# Editing a nanobody against an ABC transporter ATPase

The target was an ABC transporter ATPase from Sphingobacteriaceae.

Target sequence: MQRIWIYQASRELTDGEATRILAELEKFTSQWRAHGTPLAAKAEVRHRRFVILMVDDTVAPPSGCSIDKSVHLLKEIEQELGISLFDRLQVAYRDAGVIKAVPQQEFEQLIRVGKVTGDTVVFNNLVASYPELATHWEVPLRESWHARVFLAER

Starting nanobody, numbered sequentially along the chain: QVQLVESGGGSVQPGGSLRLSCVVSGYTFNIYYVGWFRQVPGKGLEWVSGILPESGSTYYADSVKGRFTISQDNAKNTVYLQMNSLKPEDTAMYYCAALDIDFYYKRLKEYWGKGTQVTVSS

This is the structural model for those sequences.
């Protein structure tokens, strides 16, 4: 399985920031190992908002320690750029094609005033494999795990 | 094994108050959301209230807004539902449910308690 981890930035990145993050992650993935075995890994930055790590675990599976090392690097990037990559309360969605991200309280208010509906596309950052990015990453709110939190008719 | 145990139900007259507790025990990754739901026999589940433990944000169904207050005590792994100004239509079995999310291993699990009965009658 081509396993992925999606980390959502608390703000839109500049082109320079996205390039810098990708360079740091590519250096990391080139040296990334589990139990002494090199991981078949790559990194992406999509939409100047999402940092994605991928490991092809059919070559070598990642370990808990190897995942922890990737988290430590991401924490360093947070400090360097003054951003959050681990805020689970930020909700990313599309508003007329434009990607926005807001805290859960603001997202709830957007639903209450009708600016966000069950048809609004949200980003499911819990997708586990690279092929799922094409089909299950961007989904209507009503079909996402977010609906269990935000839609009263659950 | 994760368990949610509700308590605090009982019988009360209209206008009375009860406080429900939902105690979460066992190994969890990260409880993202805890909700209270209620059910009258022969009817579907009705969402009542919810809380996001990390931020403390709370949510209420219109039917209970201003009368019910959800709160948490993280030291006791407990979520409370303070129910004031109770009405006969609040009579139901009350359940707590939790969404437990492992963002590293991409696991989402939903846990339900066995329920606690609330009866409001004169």

All structures and binding outcomes described here were predicted by computation, and none was measured in an assay.

## Trial 1: Y33I and K106N

Y33I and K106N together reduced predicted binding. In the starting design, Tyr33 in CDR1 rested against target Val149. Lys106 in CDR3 lay against target Trp5, Leu126 and Ala128 and hydrogen-bonded to the backbone of Asn125. The edited nanobody could not be placed reliably. Both replacements were smaller and may have left gaps, but their effects could not be separated.

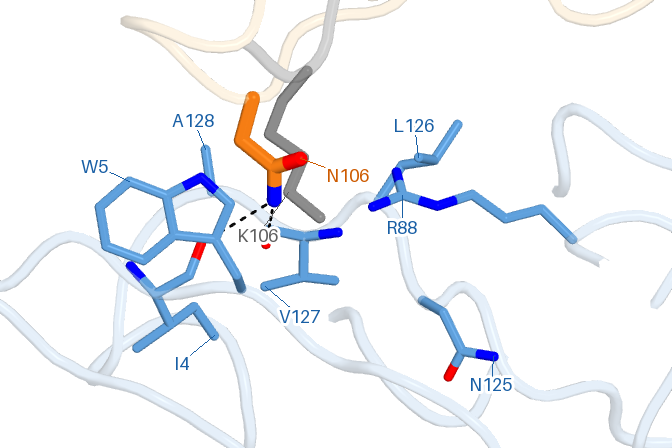
K106N, with the old side chain in gray, the new one in orange, and target residues including Trp5, Asn125 and Leu126 in blue. Only one of the repeated predictions is pictured each time, with dashes for its possible hydrogen bonds; the text follows the consensus of the predictions, so the two can differ.

## Trial 2: S55Q

With S55Q, the nanobody was expected to be a weaker binder. Ser55 in CDR2 had only grazed target Leu89 and Gln104. The glutamine variant gave no dependable complex, perhaps because its longer side chain was hard to fit there.

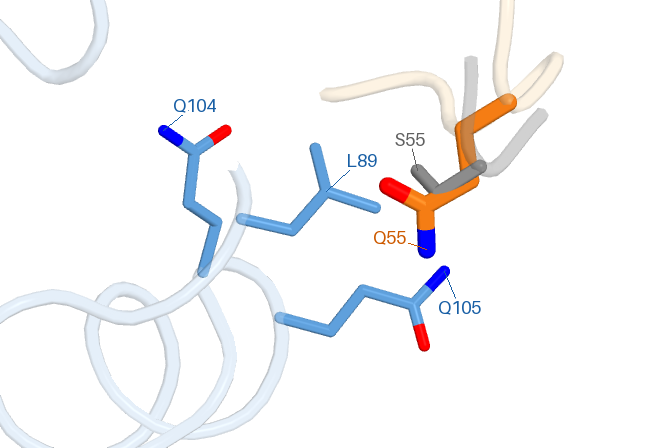
S55Q beside target Leu89, Gln104 and Gln105.

## Trial 3: S55T

S55T left predicted binding about the same. Threonine, a methyl group larger than serine, made fuller contact with target Leu89. Elsewhere, binder Glu110 gained a salt bridge to target Arg148, while binder Ser57 lost its hydrogen bond to target Gln105. These changes may have offset each other, and the edit was not kept.

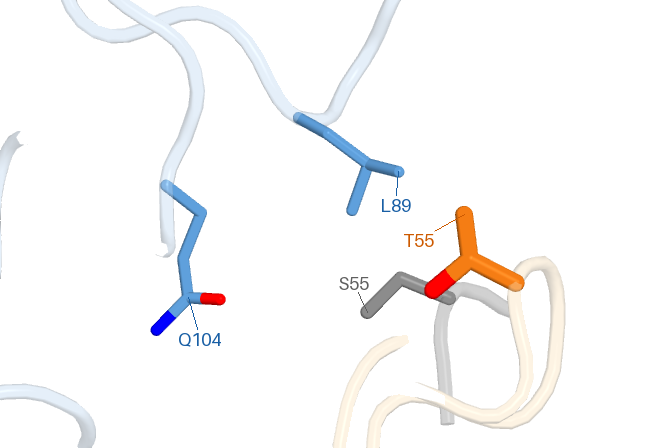
S55T with target Leu89 and Gln104.

## Trial 4: L99S

L99S made the nanobody far less likely to bind, by the model. Leu99 in CDR3 had leaned on target Arg148, and with serine no reliable arrangement emerged. Arginine has a hydrocarbon stem that can pack against leucine, and a small polar residue probably offered it too little surface.

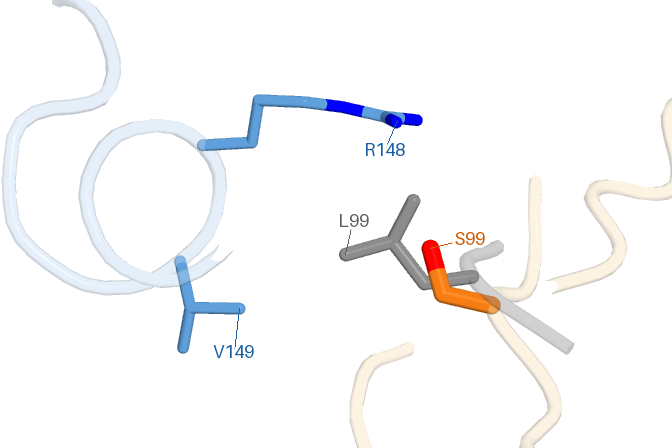
L99S near target Arg148 and Val149.

## Trial 5: E54Q

Predicted binding fell with E54Q. Glu54 in CDR2 had formed a salt bridge with target Arg88 and touched Leu89, whereas the variant's placement was uncertain. Glutamine keeps nearly the same shape without the negative charge, which suggested that the charge mattered.

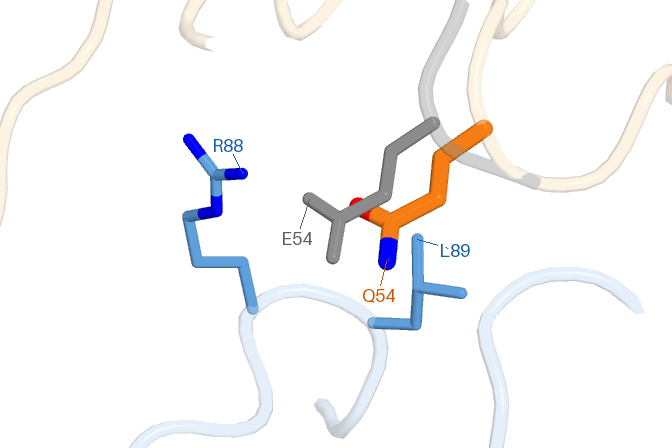
E54Q with target Arg88 and Leu89.

## Trial 6: Y104F

Y104F was expected to give a weaker binder. Tyr104 in CDR3 had sat against Val71 on a target helix, and the phenylalanine variant had no trustworthy pose. Only the hydroxyl was removed, so that nonpolar contact did not explain the result.

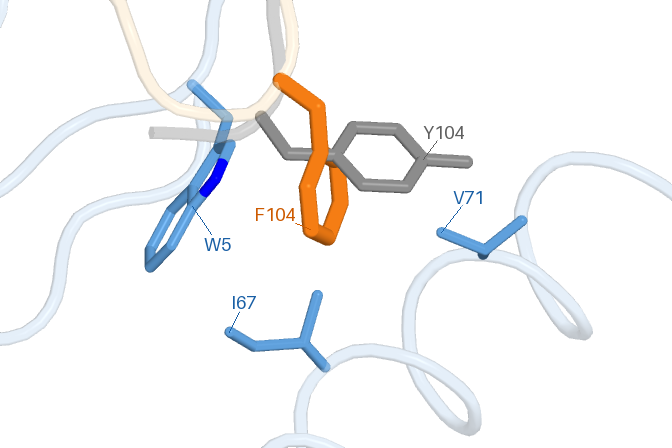
Y104F among target Trp5, Ile67 and Val71.

## Trial 7: K106I and L108E

The CDR3 pair K106I and L108E lowered predicted binding. Binder Lys106 had hydrogen-bonded to the backbone of target Asn125, which an isoleucine side chain cannot do. Binder Leu108 had nestled against target Leu126 and Trp145. With no reliable complex to inspect, the loss could not be assigned to either edit.

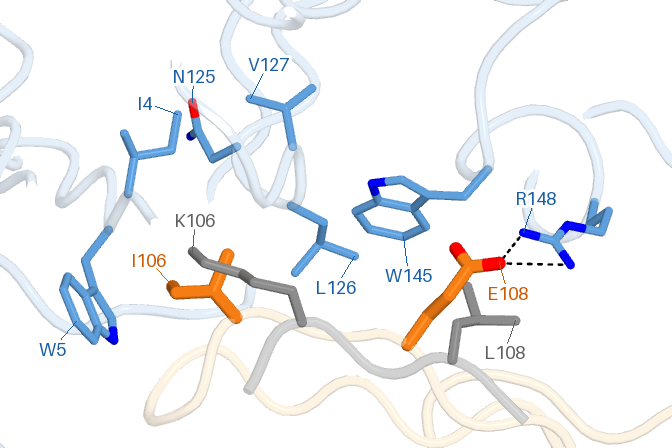
K106I and L108E with target residues including Asn125, Leu126, Trp145 and Arg148.

## Trial 8: L99R

After L99R, the nanobody was about as likely to bind as before, by the model. The pose changed, however. Where binder Leu99 had met target Arg148, the arginine formed a salt bridge with target Asp56 and a hydrogen bond to Thr58. The result therefore did not show that arginine suited the original site, and leucine stayed.

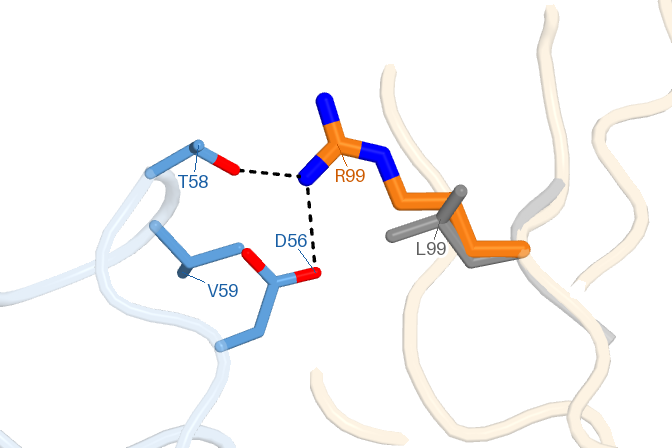
L99R near target Asp56, Thr58 and Val59, with the old binder laid onto the new pose.

## Trial 9: L52W and S57K

Combining L52W and S57K sharply reduced predicted binding. In CDR2, Leu52 had touched target Gln104, and Ser57 had hydrogen-bonded to the neighboring Gln105. No convincing complex was found afterward. The larger side chains may have crowded this target helix, though neither was tested alone.

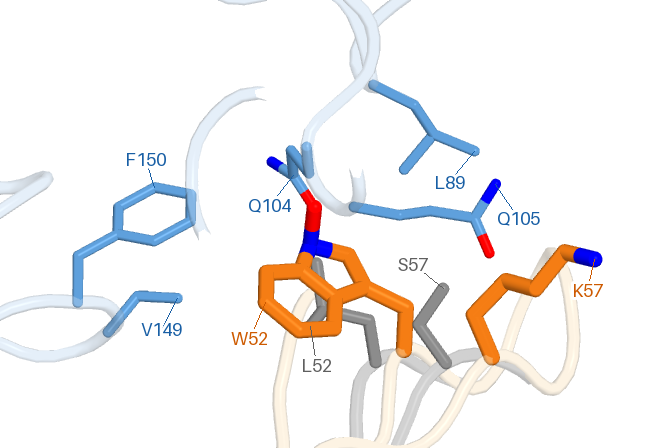
L52W and S57K with target residues including Gln104, Gln105 and Val149.

## Trial 10: Y33R and L52G

The variant carrying Y33R and L52G was expected to be a much weaker binder. Binder Tyr33 had contacted target Val149, and binder Leu52 had contacted target Gln104, but the new contacts could not be established. A charge beside a nonpolar residue, the loss of the leucine side chain, or both could have been responsible.

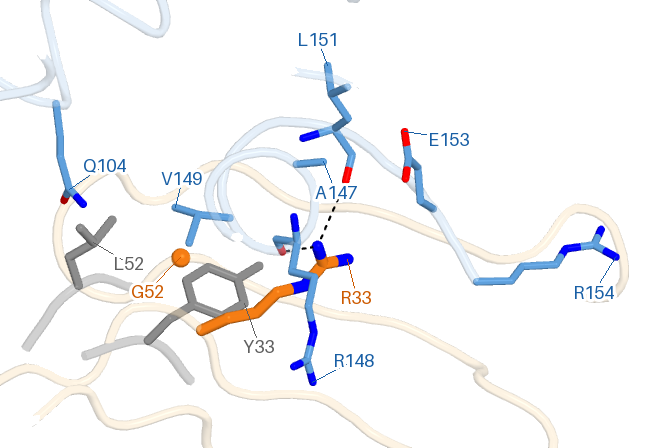
Y33R and L52G with target residues including Gln104, Arg148 and Val149.

## Trial 11: Y32D

By the model, Y32D made binding far less likely. Tyr32 in CDR1 had hydrogen-bonded to the backbone of target Arg88 while fitting among Arg88, Leu89, Trp145 and Val149. The variant lacked a credible pose. Short, charged aspartate was probably a poor substitute for an aromatic ring in this largely nonpolar setting, even with an arginine nearby.

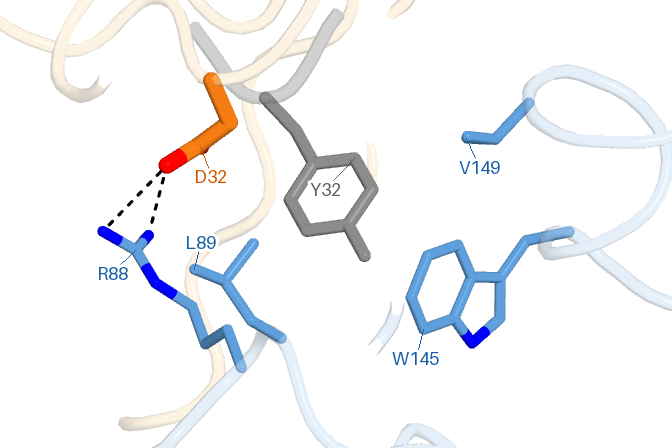
Y32D among target Arg88, Leu89, Trp145 and Val149.

## Trial 12: Y59W

Y59W improved predicted binding. Tyr59 in CDR2 had rested on target Glu108. Tryptophan kept that contact, added a hydrogen bond to the same glutamate and reached target Phe150. Its broader ring and NH donor seemed to suit a spot with both aromatic and acidic neighbors. This variant replaced the starting sequence as the working design.

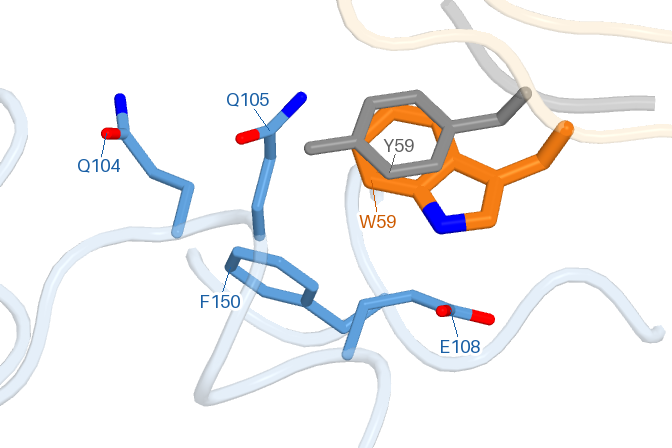
Y59W with target Gln104, Gln105, Glu108 and Phe150.

## Trial 13: Y104R

With Y104R, the nanobody was expected to be a weaker binder than the working design. Binder Tyr104 had lain against target Ile67 and Val71, with its backbone hydrogen-bonded to target Trp5. Arginine kept that bond and the Val71 contact but lost Ile67, which binder Tyr105 picked up. A flexible, charged side chain may have matched this nonpolar helix face less well, and tyrosine was retained.

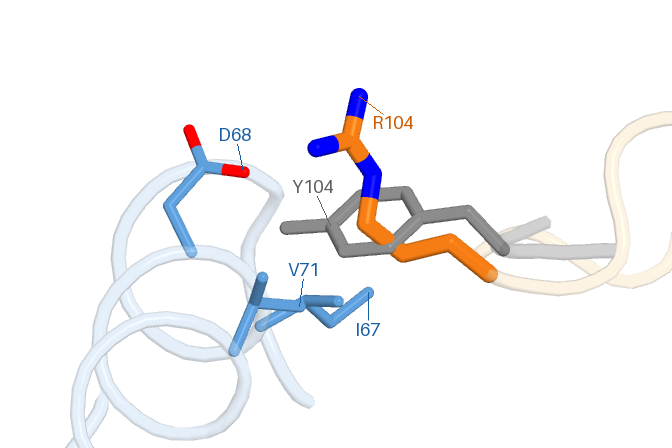
Y104R beside target Ile67, Asp68 and Val71.

## Trial 14: L52I and L108E

L52I and L108E together greatly improved predicted binding. Ile52 in CDR2 touched target Gln104, as leucine had. Glu108 in CDR3 preserved the contacts with target Leu126 and Trp145 and also reached Arg148, forming a salt bridge. Elsewhere, binder Ser55 settled against target Leu89, binder Phe103 met target Asn125, and binder Lys106 gained a hydrogen bond to the backbone of target Val127.

The salt bridge was a plausible contributor, but neither edit was isolated, and L108E had accompanied a predicted loss when paired with K106I. Both L52I and L108E entered the working design.

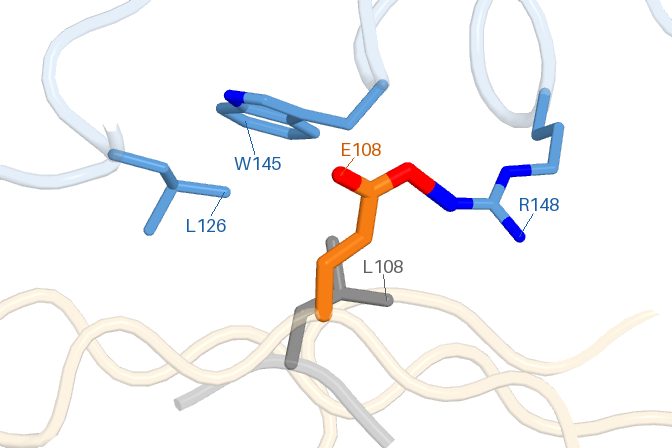
L108E with target Leu126, Trp145 and Arg148.

## Trial 15: I52L and E54S

I52L with E54S left the nanobody far less likely to bind, by the model. The first edit restored leucine opposite target Gln104, and the second removed the carboxylate that had paired with target Arg88. The variant could not be positioned with confidence. As with E54Q, the lost charge was a likely cause, although the reversion may also have contributed. Neither edit was kept.

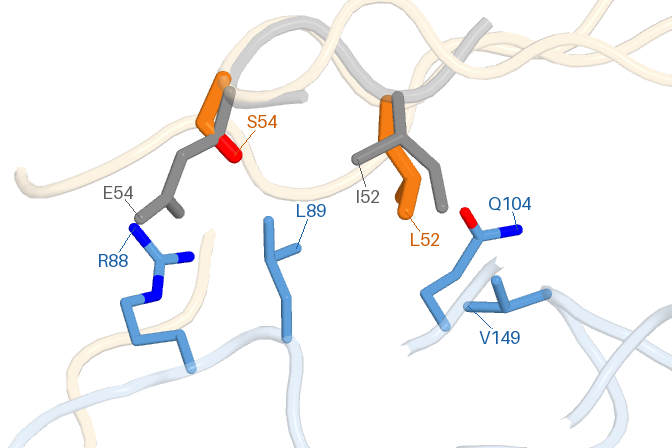
I52L and E54S near target Arg88, Leu89, Gln104 and Val149.

## Trial 16: N30G

Predicted binding was essentially unchanged by N30G. Asn30 in CDR1 had hydrogen-bonded to target Arg88 through its own backbone, and glycine did the same, suggesting that the side chain mattered little. Binder Tyr104 also gained contact with target Val71. The working design kept asparagine.

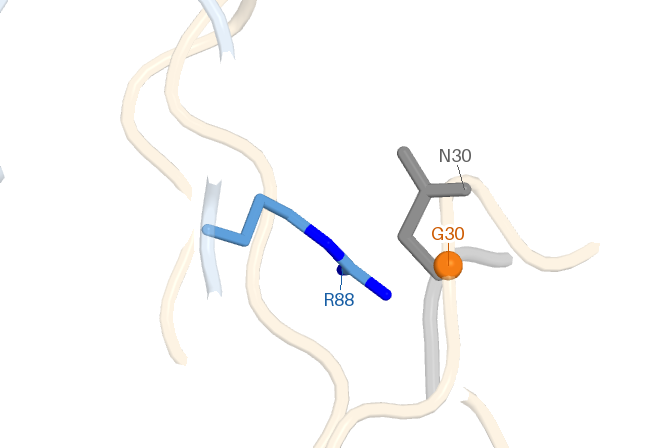
N30G next to target Arg88.

## Trial 17: K106H

K106H was expected to make a stronger binder. Lys106 in CDR3 had hydrogen-bonded to the backbones of target Asn125 and Val127 and lain along Leu126, Val127 and Ala128. Histidine kept the Ala128 contact but turned to a target strand, bonding to the backbone of Ile4 and resting against Trp5.

Binder Tyr104 also gained hydrogen bonds to target Asp68 and the Gly64 backbone, plus contact with Val71, while binder Phe103 lost contact with target Trp145. The benefit may have come from the histidine ring, from these neighboring adjustments, or both. The edit was carried forward.

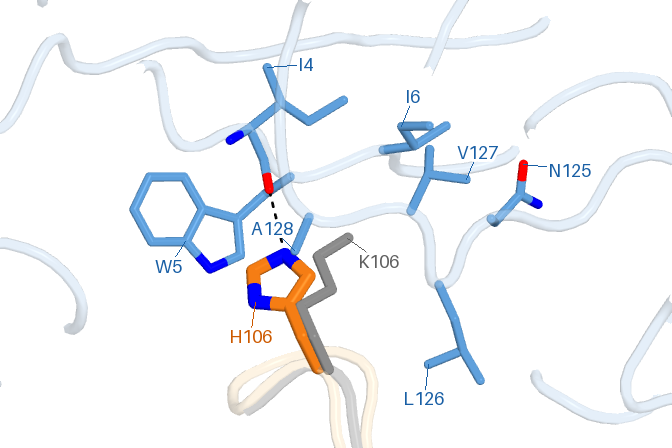
K106H with target residues including Ile4, Trp5, Asn125 and Ala128.

## The final design and what the target wants

The best design carried L52I, Y59W, K106H and L108E. It was expected to be a much stronger binder than the starting nanobody, and its interface was predicted with confidence.

Final sequence: QVQLVESGGGSVQPGGSLRLSCVVSGYTFNIYYVGWFRQVPGKGLEWVSGIIPESGSTWYADSVKGRFTISQDNAKNTVYLQMNSLKPEDTAMYYCAALDIDFYYHREKEYWGKGTQVTVSS

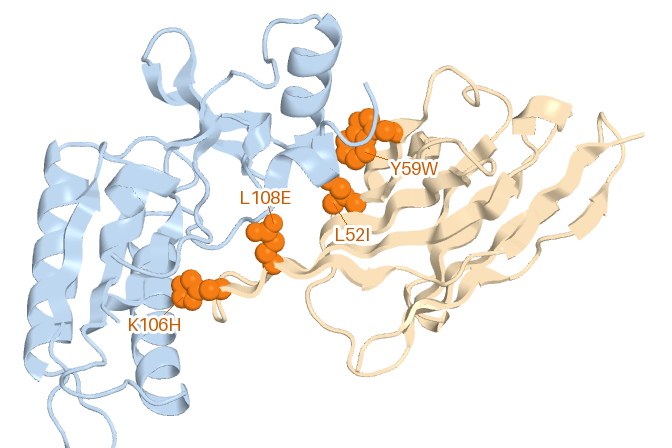
The whole final complex, with the target in pale blue, the binder in pale orange, and the side chains changed by L52I, Y59W, K106H and L108E as orange spheres.

The predictions favored aromatic and nonpolar packing combined with acidic partners for the target's arginines. Binder Tyr32 filled the patch around target Leu89, Trp145 and Val149, and binder Leu99 supported target Arg148. Binder Glu54 paired with target Arg88, and binder Glu108 with target Arg148, though Glu108 was favored only in combination with Ile52.

Elsewhere on the binder, the predictions favored rings that can also hydrogen-bond: tryptophan at 59 against target Glu108 and Phe150, tyrosine at 104 along the helix bearing Ile67, Asp68 and Val71, and histidine at 106 beside target Ile4 and Trp5. Binder position 55 suited a small residue such as serine or threonine, while position 30 appeared to need only its backbone.

The predictions argued against aspartate at binder position 32, serine at 99, loss of the charge at 54, glutamine at 55, and phenylalanine or arginine at 104. Replacing Tyr33, putting tryptophan or glycine at 52, lysine at 57, or asparagine or isoleucine at 106 also looked unfavorable, though that evidence came only from paired edits.